Designing a minibinder against a Chloroflexota diphosphokinase

The target is 2-amino-4-hydroxy-6-hydroxymethyldihydropteridine diphosphokinase from Chloroflexota.

Target sequence: MSYVFIGLGSNLGNRKENLRLAISKIENTFRIIKKSFIYETKPFQVNDFQPNYFNQVIKVHSGSYNPYEFLDKLMLFEKELGRIRVRTNESRIIDLDLLMYGDEIIESKKLTIPHPRIHERAFVVFPLLDIDEKLVHPVTRVSFMDISLELGDSGIKKVITGSS

Starting binder sequence: SRERRRRRLRELLRENRGIEEMIEEVEGDIREVENSPDPNSPASREILKALRKTLKALKEAFERTWREIKKVLRQ

The two are predicted to dock like this:
């Protein structure tokens, strides 16, 4: 059994509610240990047509699911929660990302963990620090605290309303 | 220095998380009163008024510590 970190993102509709519904669905299968605060970030796109993302990370128990089974389950949840394309650069009701699975290091066609861009994304790093300030990257062994200082102020905003 | 920044960031993150935990507790207390048998009694209304005032102050403190975190990150 391992602790698993799941990234959640939404930039369409009621973004908080989408995150809440995703967490509720995940909780039907996996025991949630801790949830980060919600953060607001701009999408990667150069134009401003897409709404800002709300991002959150949760820590759960893996149960009996190995990393590939876990990934398959997340993909099923994503499908069941719906996904709406708005344009060629789609807005998302929900994205679920497998960020880390214990200390596992996997690099295969289907799955790369730790997620290859964790260290570049403030909307992942700050939620991880909410969950565990002592957490280190499994590959580099650099603390996420130090990674946050390297990232600096990325324009990330913390969302404080409706957290339960 | 980097060590000073790391130490300050850690302190601010702990403070900010502590304030959020207090916010969650107060929000829970509000919901408990709202779901009580007589939520519109004069006593319940006074309790809710006090809890909502506390919640506002906590949210303001949350915003202040978040601004301090951003200052550390900008150094």
């Amino acid at each position: 059994m391992s602790y698993v970190f799941i990234g959640l993102g939404s930039n369409l509709g009621n973004r908080k509610e989408n995150l809440r519904l995703a967490i509720s669905k995940i909780e039907n299968t996996f025991r949630i240990i801790k949830k980060s605060f919600i953060y607001e970030t701009k999408p990667f796109q150069v134009n401003d047509f897409q709404p800002n993302y709300f991002n959150q990370v949760i820590k759960v128990h893996s149960g009996s699911y190995n990393p590939y089974e876990f990934l398959d389950k997340l993909m099923l949840f994503e499908k069941e929660l719906g996904r709406i394309r708005v344009r060629t650069n789609e807005s998302r009701i929900i994205d679920l990302d497998l960020l880390m699975y214990g200390d596992e290091i996997i690099e295969s066609k289907k799955l790369t963990i730790p997620h290859p861009r964790i260290h570049e994304r403030a909307f992942v790093v700050f939620p991880l620090l909410d969950i565990d300030e002592k957490l280190v990257h499994p590959v580099t062994r650099v603390s996420f605290m130090d990674i946050s200082l390297e990232l600096g102020d990325s324009g990330i905003k913390k969302v404080i309303t409706g957290s339960s | 220095s980097r060590e000073r920044r790391r130490r300050r960031l850690r302190e601010l993150l702990r403070e900010n998380r502590g304030i959020e935990e207090m916010i969650e507790e107060v929000e829970g207390d509000i919901r408990e009163v709202e779901n009580s048998p007589d939520p519109n009694s004069p006593a319940s209304r006074e309790i809710l008024k006090a809890l909502r005032k506390t919640l506002k102050a906590l949210k303001e403190a949350f915003e202040r510590t978040w601004r301090e975190i951003k200052k550390v990150l900008r150094q």

All structures and binding effects described here are computed, and none has been checked by experiment.

What does R10->M do to the starting binder, which serves as the first reference? R10, in the binder's first helix, lies against target E133 and M145. Computed binding is essentially unchanged, and the reference stays. Methionine reaches the same residues, which suggests that a long, flexible side chain can do this job without a positive charge.

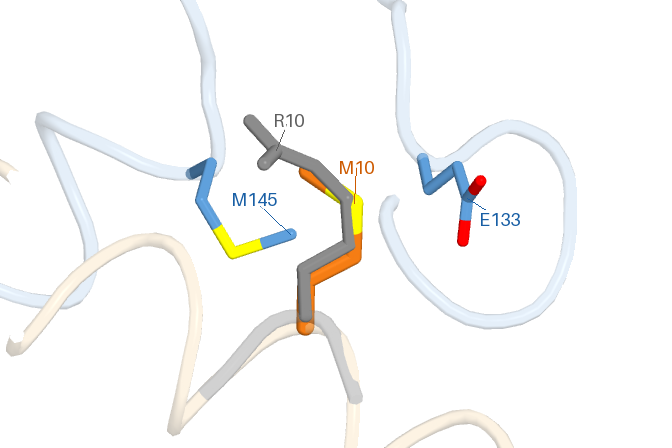
R10->M beside target E133 and M145, with the old side chain in gray, the new one in orange and target residues in blue. In every panel, a dashed line is a polar contact in that particular model; some don't hold up in repeat predictions, and the text doesn't count them.

How does the binder respond to R10->Y with K70->E? R10 touches target E133 and M145, while K70, in the second helix, rests against target D153. The predicted effect is negative, and the variant is dropped. It has no reliable modeled placement on the target. A rigid ring at 10 or an acid near D153 could be responsible, but this pair cannot distinguish them.

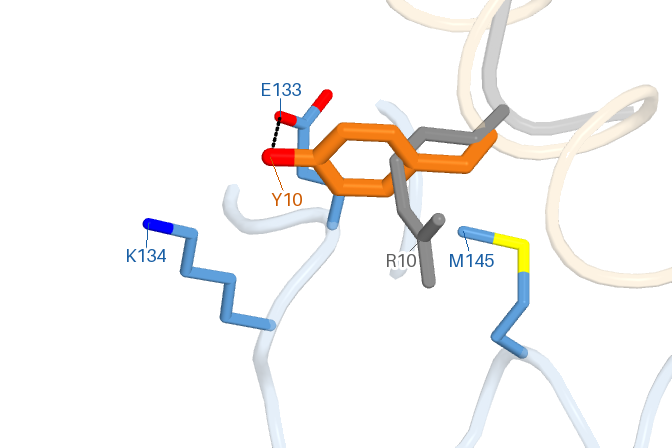
R10->Y with target E133, K134 and M145.

What happens when R6->H, L9->H and R10->M come together? Binder R6 forms a salt bridge with target D146, L9 contacts M145 and L149, and R10 meets E133 and M145. This variant is inferior by the score, and its position on the target is uncertain. Since R10->M alone is tolerated, suspicion falls on the histidines, which may weaken the charge pair and put a polar ring on a hydrophobic patch.

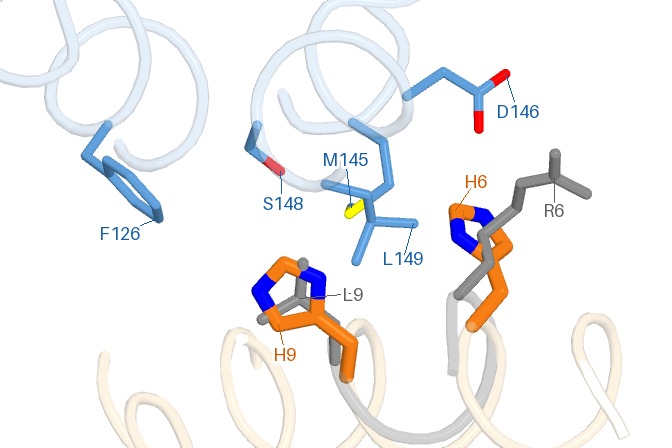
L9->H and R6->H, laid onto the earlier design's pose, near target M145, D146 and L149.

How do R10->Y, L73->Y and R74->S fare as a set? Besides R10's contacts with target E133 and M145, they affect the end of the second helix, where L73 touches target F126, G152 and D153, and R74 pairs with D153. The result is a predicted loss, so the reference stands. No dependable pose emerges. Added bulk and removal of a salt bridge are both plausible causes.

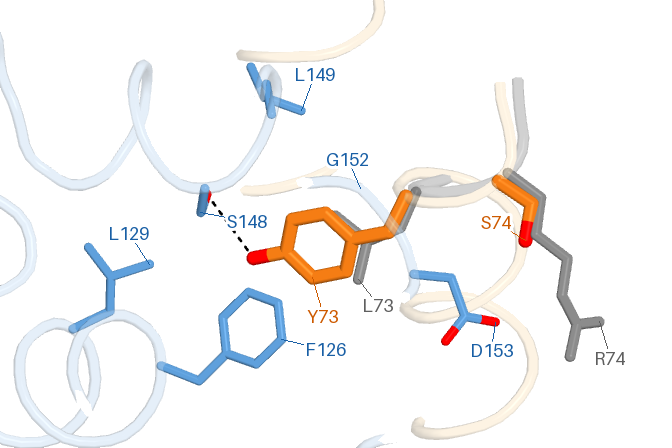
L73->Y and R74->S near target F126, L149, G152 and D153.

What follows from R17->N and K53->A? Binder R17 leans on target F37, and K53 has no lasting contact with the target. Computed binding goes up sharply, and this variant becomes the reference. N17 keeps the F37 contact and adds hydrogen bonds to target D130 and K158. Elsewhere, binder R2 and E20 gain salt bridges to D146 and K158, respectively, and E21 reaches F37, although E63 loses target I160 and W66 loses Y39. An amide both donates and accepts hydrogen bonds, so it suits a spot between an acid and a lysine. With A53 still off the interface, N17 is the likelier cause, though it is not tested alone.

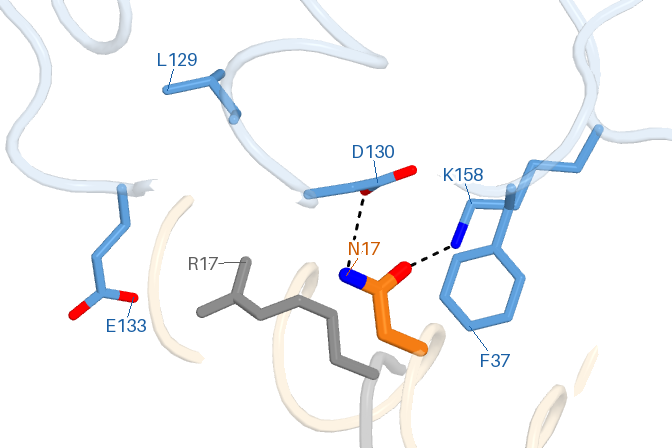
R17->N among target F37, D130 and K158.

What is the effect of L9->W with K70->S? Binder L9 sits against target M145 and L149, and K70 against D153. A large predicted loss rules the pair out. W9 extends to F126 and L129 and hydrogen-bonds to S148, while S70 only grazes D153. Meanwhile, binder L13 loses M145 and E20 loses its salt bridge to K158. The large ring may gain its contacts by displacing its neighbors, though the serine could share the blame.

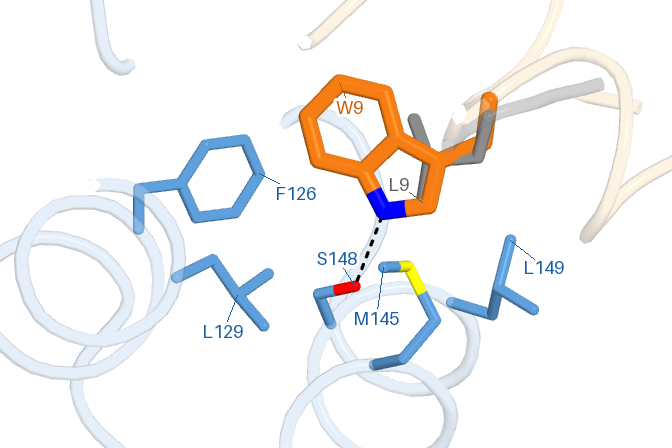
L9->W with target F126, L129, M145, S148 and L149.

Where do L13->K, E21->V and L73->Y take the design? In the reference, L13 contacts target F126 and M145, E21 contacts F37, and L73 contacts F126, L149, G152 and D153. Computed binding goes down steeply, and none of the mutations is kept. K13 forms a salt bridge with D130 and Y73 a hydrogen bond with S148, but K13 gives up F126 and M145, and V21 lets go of F37. The new polar bonds probably cannot repay the disturbed hydrophobic packing, although no single mutation is isolated.

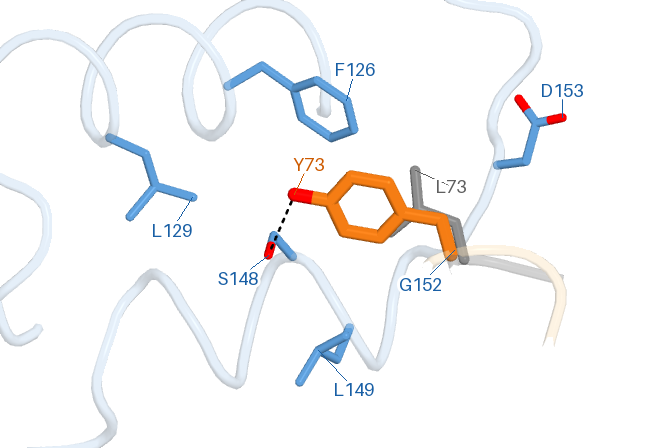
L73->Y beside target F126, S148, L149, G152 and D153.

What about L73->H alone? The binder's leucine nestles against target F126, L149, G152 and D153. The predicted effect is strongly negative, and the reference is retained. The model no longer places the binder with any certainty. This partly hydrophobic site appears to prefer an aliphatic side chain to a polar ring, which also fits both variants carrying Y73.

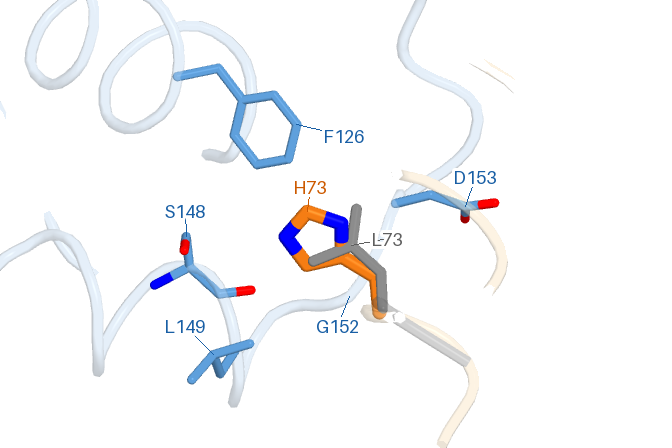
L73->H near target F126, L149, G152 and D153.

How much does E24->Y matter? Binder E24 only brushes target F37. The score is about level, so the mutation is not adopted. Y24 makes just a glancing contact with S164, the target's last residue. At this edge of the interface, the ring seems to find little surface to cover.

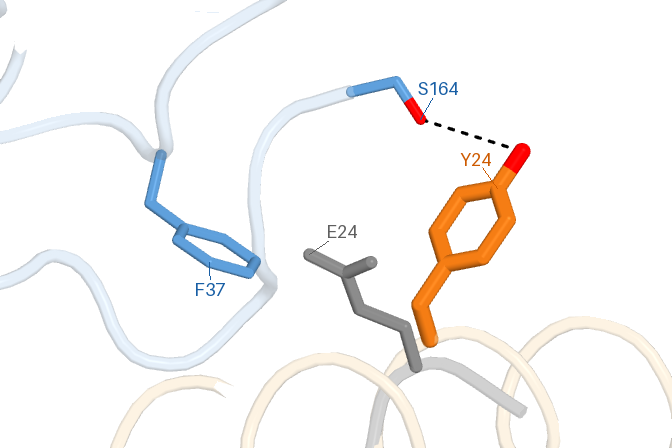
E24->Y with target F37 and S164.

What does R2->Y bring at the start of the first helix? Binder R2 forms salt bridges with target D146 and E150 and a hydrogen bond to the D146 backbone. The variant is superior by the score and becomes the reference. Y2 hydrogen-bonds to D146 and lies against L149, while binder R6 adds contacts with S143, D146 and L149. Exposed salt bridges are often worth little, so a ring that covers a leucine while still offering a hydrogen bond is plausibly the better trade.

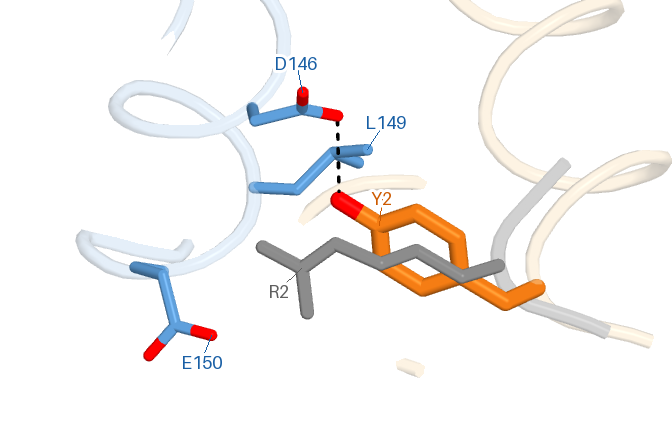
R2->Y beside target D146, L149 and E150.

How does N17->S compare? Binder N17 touches target F37 and hydrogen-bonds to D130 and K158. Computed binding goes down, so asparagine stays. Serine still meets F37 but makes neither hydrogen bond, probably because it is too short to span the two partners.

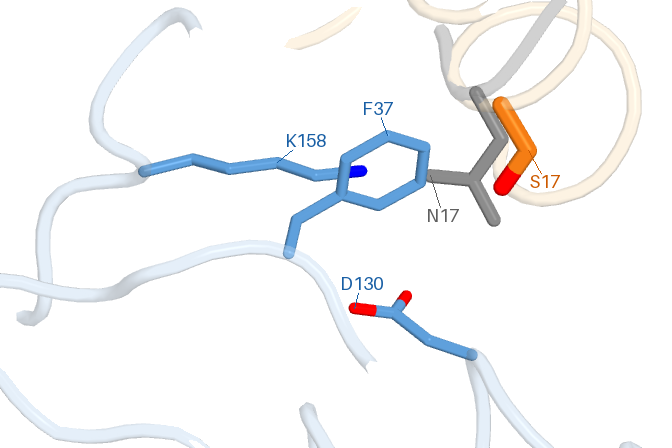
N17->S with target F37, D130 and K158.

What does K70->E do by itself? Binder K70 lies against target D153. There is no clear predicted gain or loss, and the reference remains. E70 brings like charges together, while binder I23 gains contact with target I160 and W66 hydrogen-bonds to the I156 backbone. These may offset the repulsion, or position 70 may simply matter little. That makes R10->Y the likelier culprit in the earlier pair, though the reference has since changed.

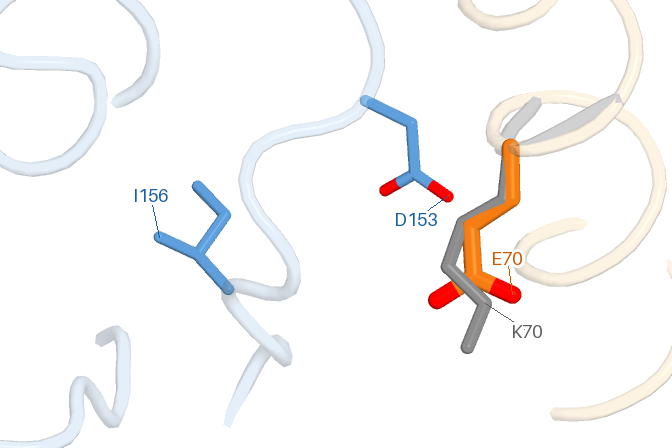
K70->E near target D153 and I156.

What comes of F62->D in the second helix? The binder's phenylalanine rests on target K158 and I160. The predicted effect is negative, and F62 is kept. Aspartate hardly reaches I160 and forms no salt bridge with K158, while binder N17 loses its bond to D130 and E20 its pairing with K158. The ring probably covers the nonpolar parts of these target residues and steadies the polar contacts nearby.

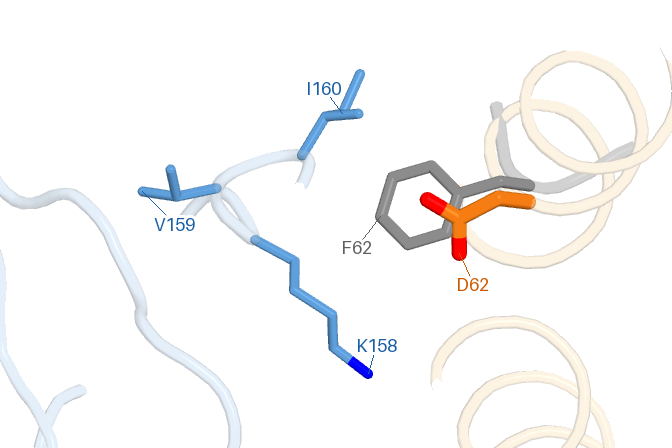
F62->D beside target K158, V159 and I160.

How do E20->L, E27->D and K70->L work together? Binder E20 touches target F37 and forms a salt bridge with K158, E27 contacts T161, and K70 contacts D153. They give a predicted gain, and all three enter the new reference. L20 fits against F37, K158 and I160, D27 shifts to G162, and L70 only skims D153. Leucine joining the hydrophobic surfaces of F37 and I160 is an appealing explanation, but the credit belongs to the set.

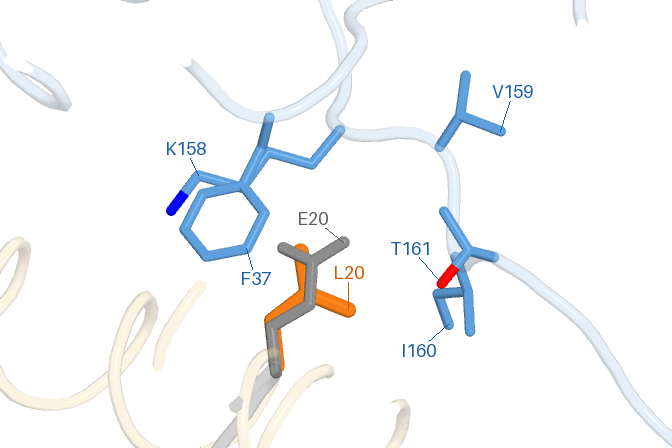
E20->L among target F37, K158 and I160.

What does R10->M do in this new setting? Binder R10 still lies against target E133 and M145. Computed binding again holds steady, and arginine stays. Methionine preserves both contacts, supporting the idea that shape matters more than charge here.

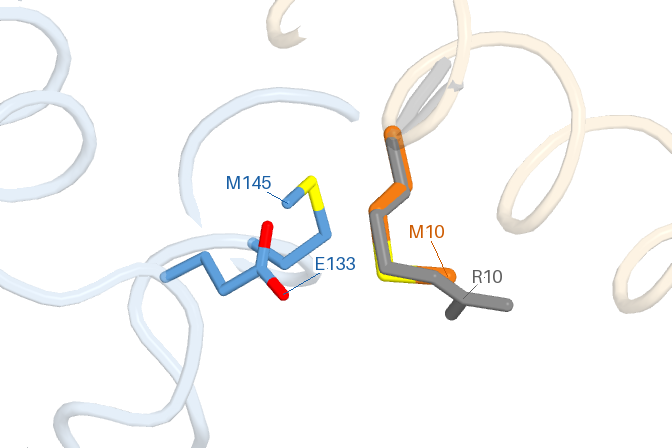
R10->M with target E133 and M145.

What results from N17->Y? The binder's asparagine sits by target F37 and links D130 and K158 through hydrogen bonds. The variant is far inferior by the score and is discarded. Y17 touches target K34 and D130 and bonds to the K35 backbone, but the original hydrogen bonds disappear. Binder L20 also loses K158 and I160, and E21 loses F37. The ring seems too large for the site and likely shifts the helix.

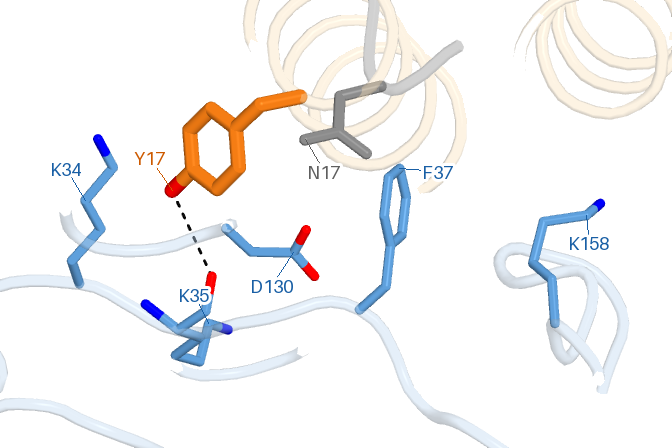
N17->Y near target K34, K35, F37, D130 and K158.

The best design overall carries R2->Y, R17->N, E20->L, E27->D, K53->A and K70->L. Its predicted binding is far better than that of the start, and its interface is modeled with confidence.

Final binder sequence: SYERRRRRLRELLRENNGILEMIEEVDGDIREVENSPDPNSPASREILKALRATLKALKEAFERTWREILKVLRQ

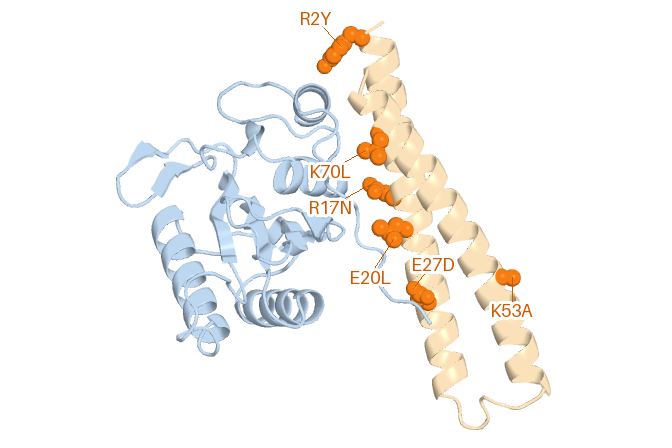
The final complex, with the target in pale blue, the binder in pale orange and side chains that differ from the start as orange spheres.

For this target, the predictions favor hydrophobic cover of two areas. Binder L9, L13 and L73 meet the patch formed by target F126, M145 and L149, with Y2 at its rim. Binder L20 and F62 cover the area around target F37, K158 and I160. Position 17 does best with asparagine, whose compact amide links target D130 and K158 where arginine, serine and tyrosine do not.

Around these, the best design keeps salt bridges from binder R6, R14 and R74 to target D146, E133 and D153, respectively, though their individual worth is untested. Position 10 accepts a long, flexible side chain, and positions 24 and 70 appear tolerant. The predictions argue against a polar ring at 73, aspartate at 62 and tyrosine at 17. Less firmly, because the mutations come in groups, they also discourage rings at 9 and 10 and a charge at 13, even when these add contacts.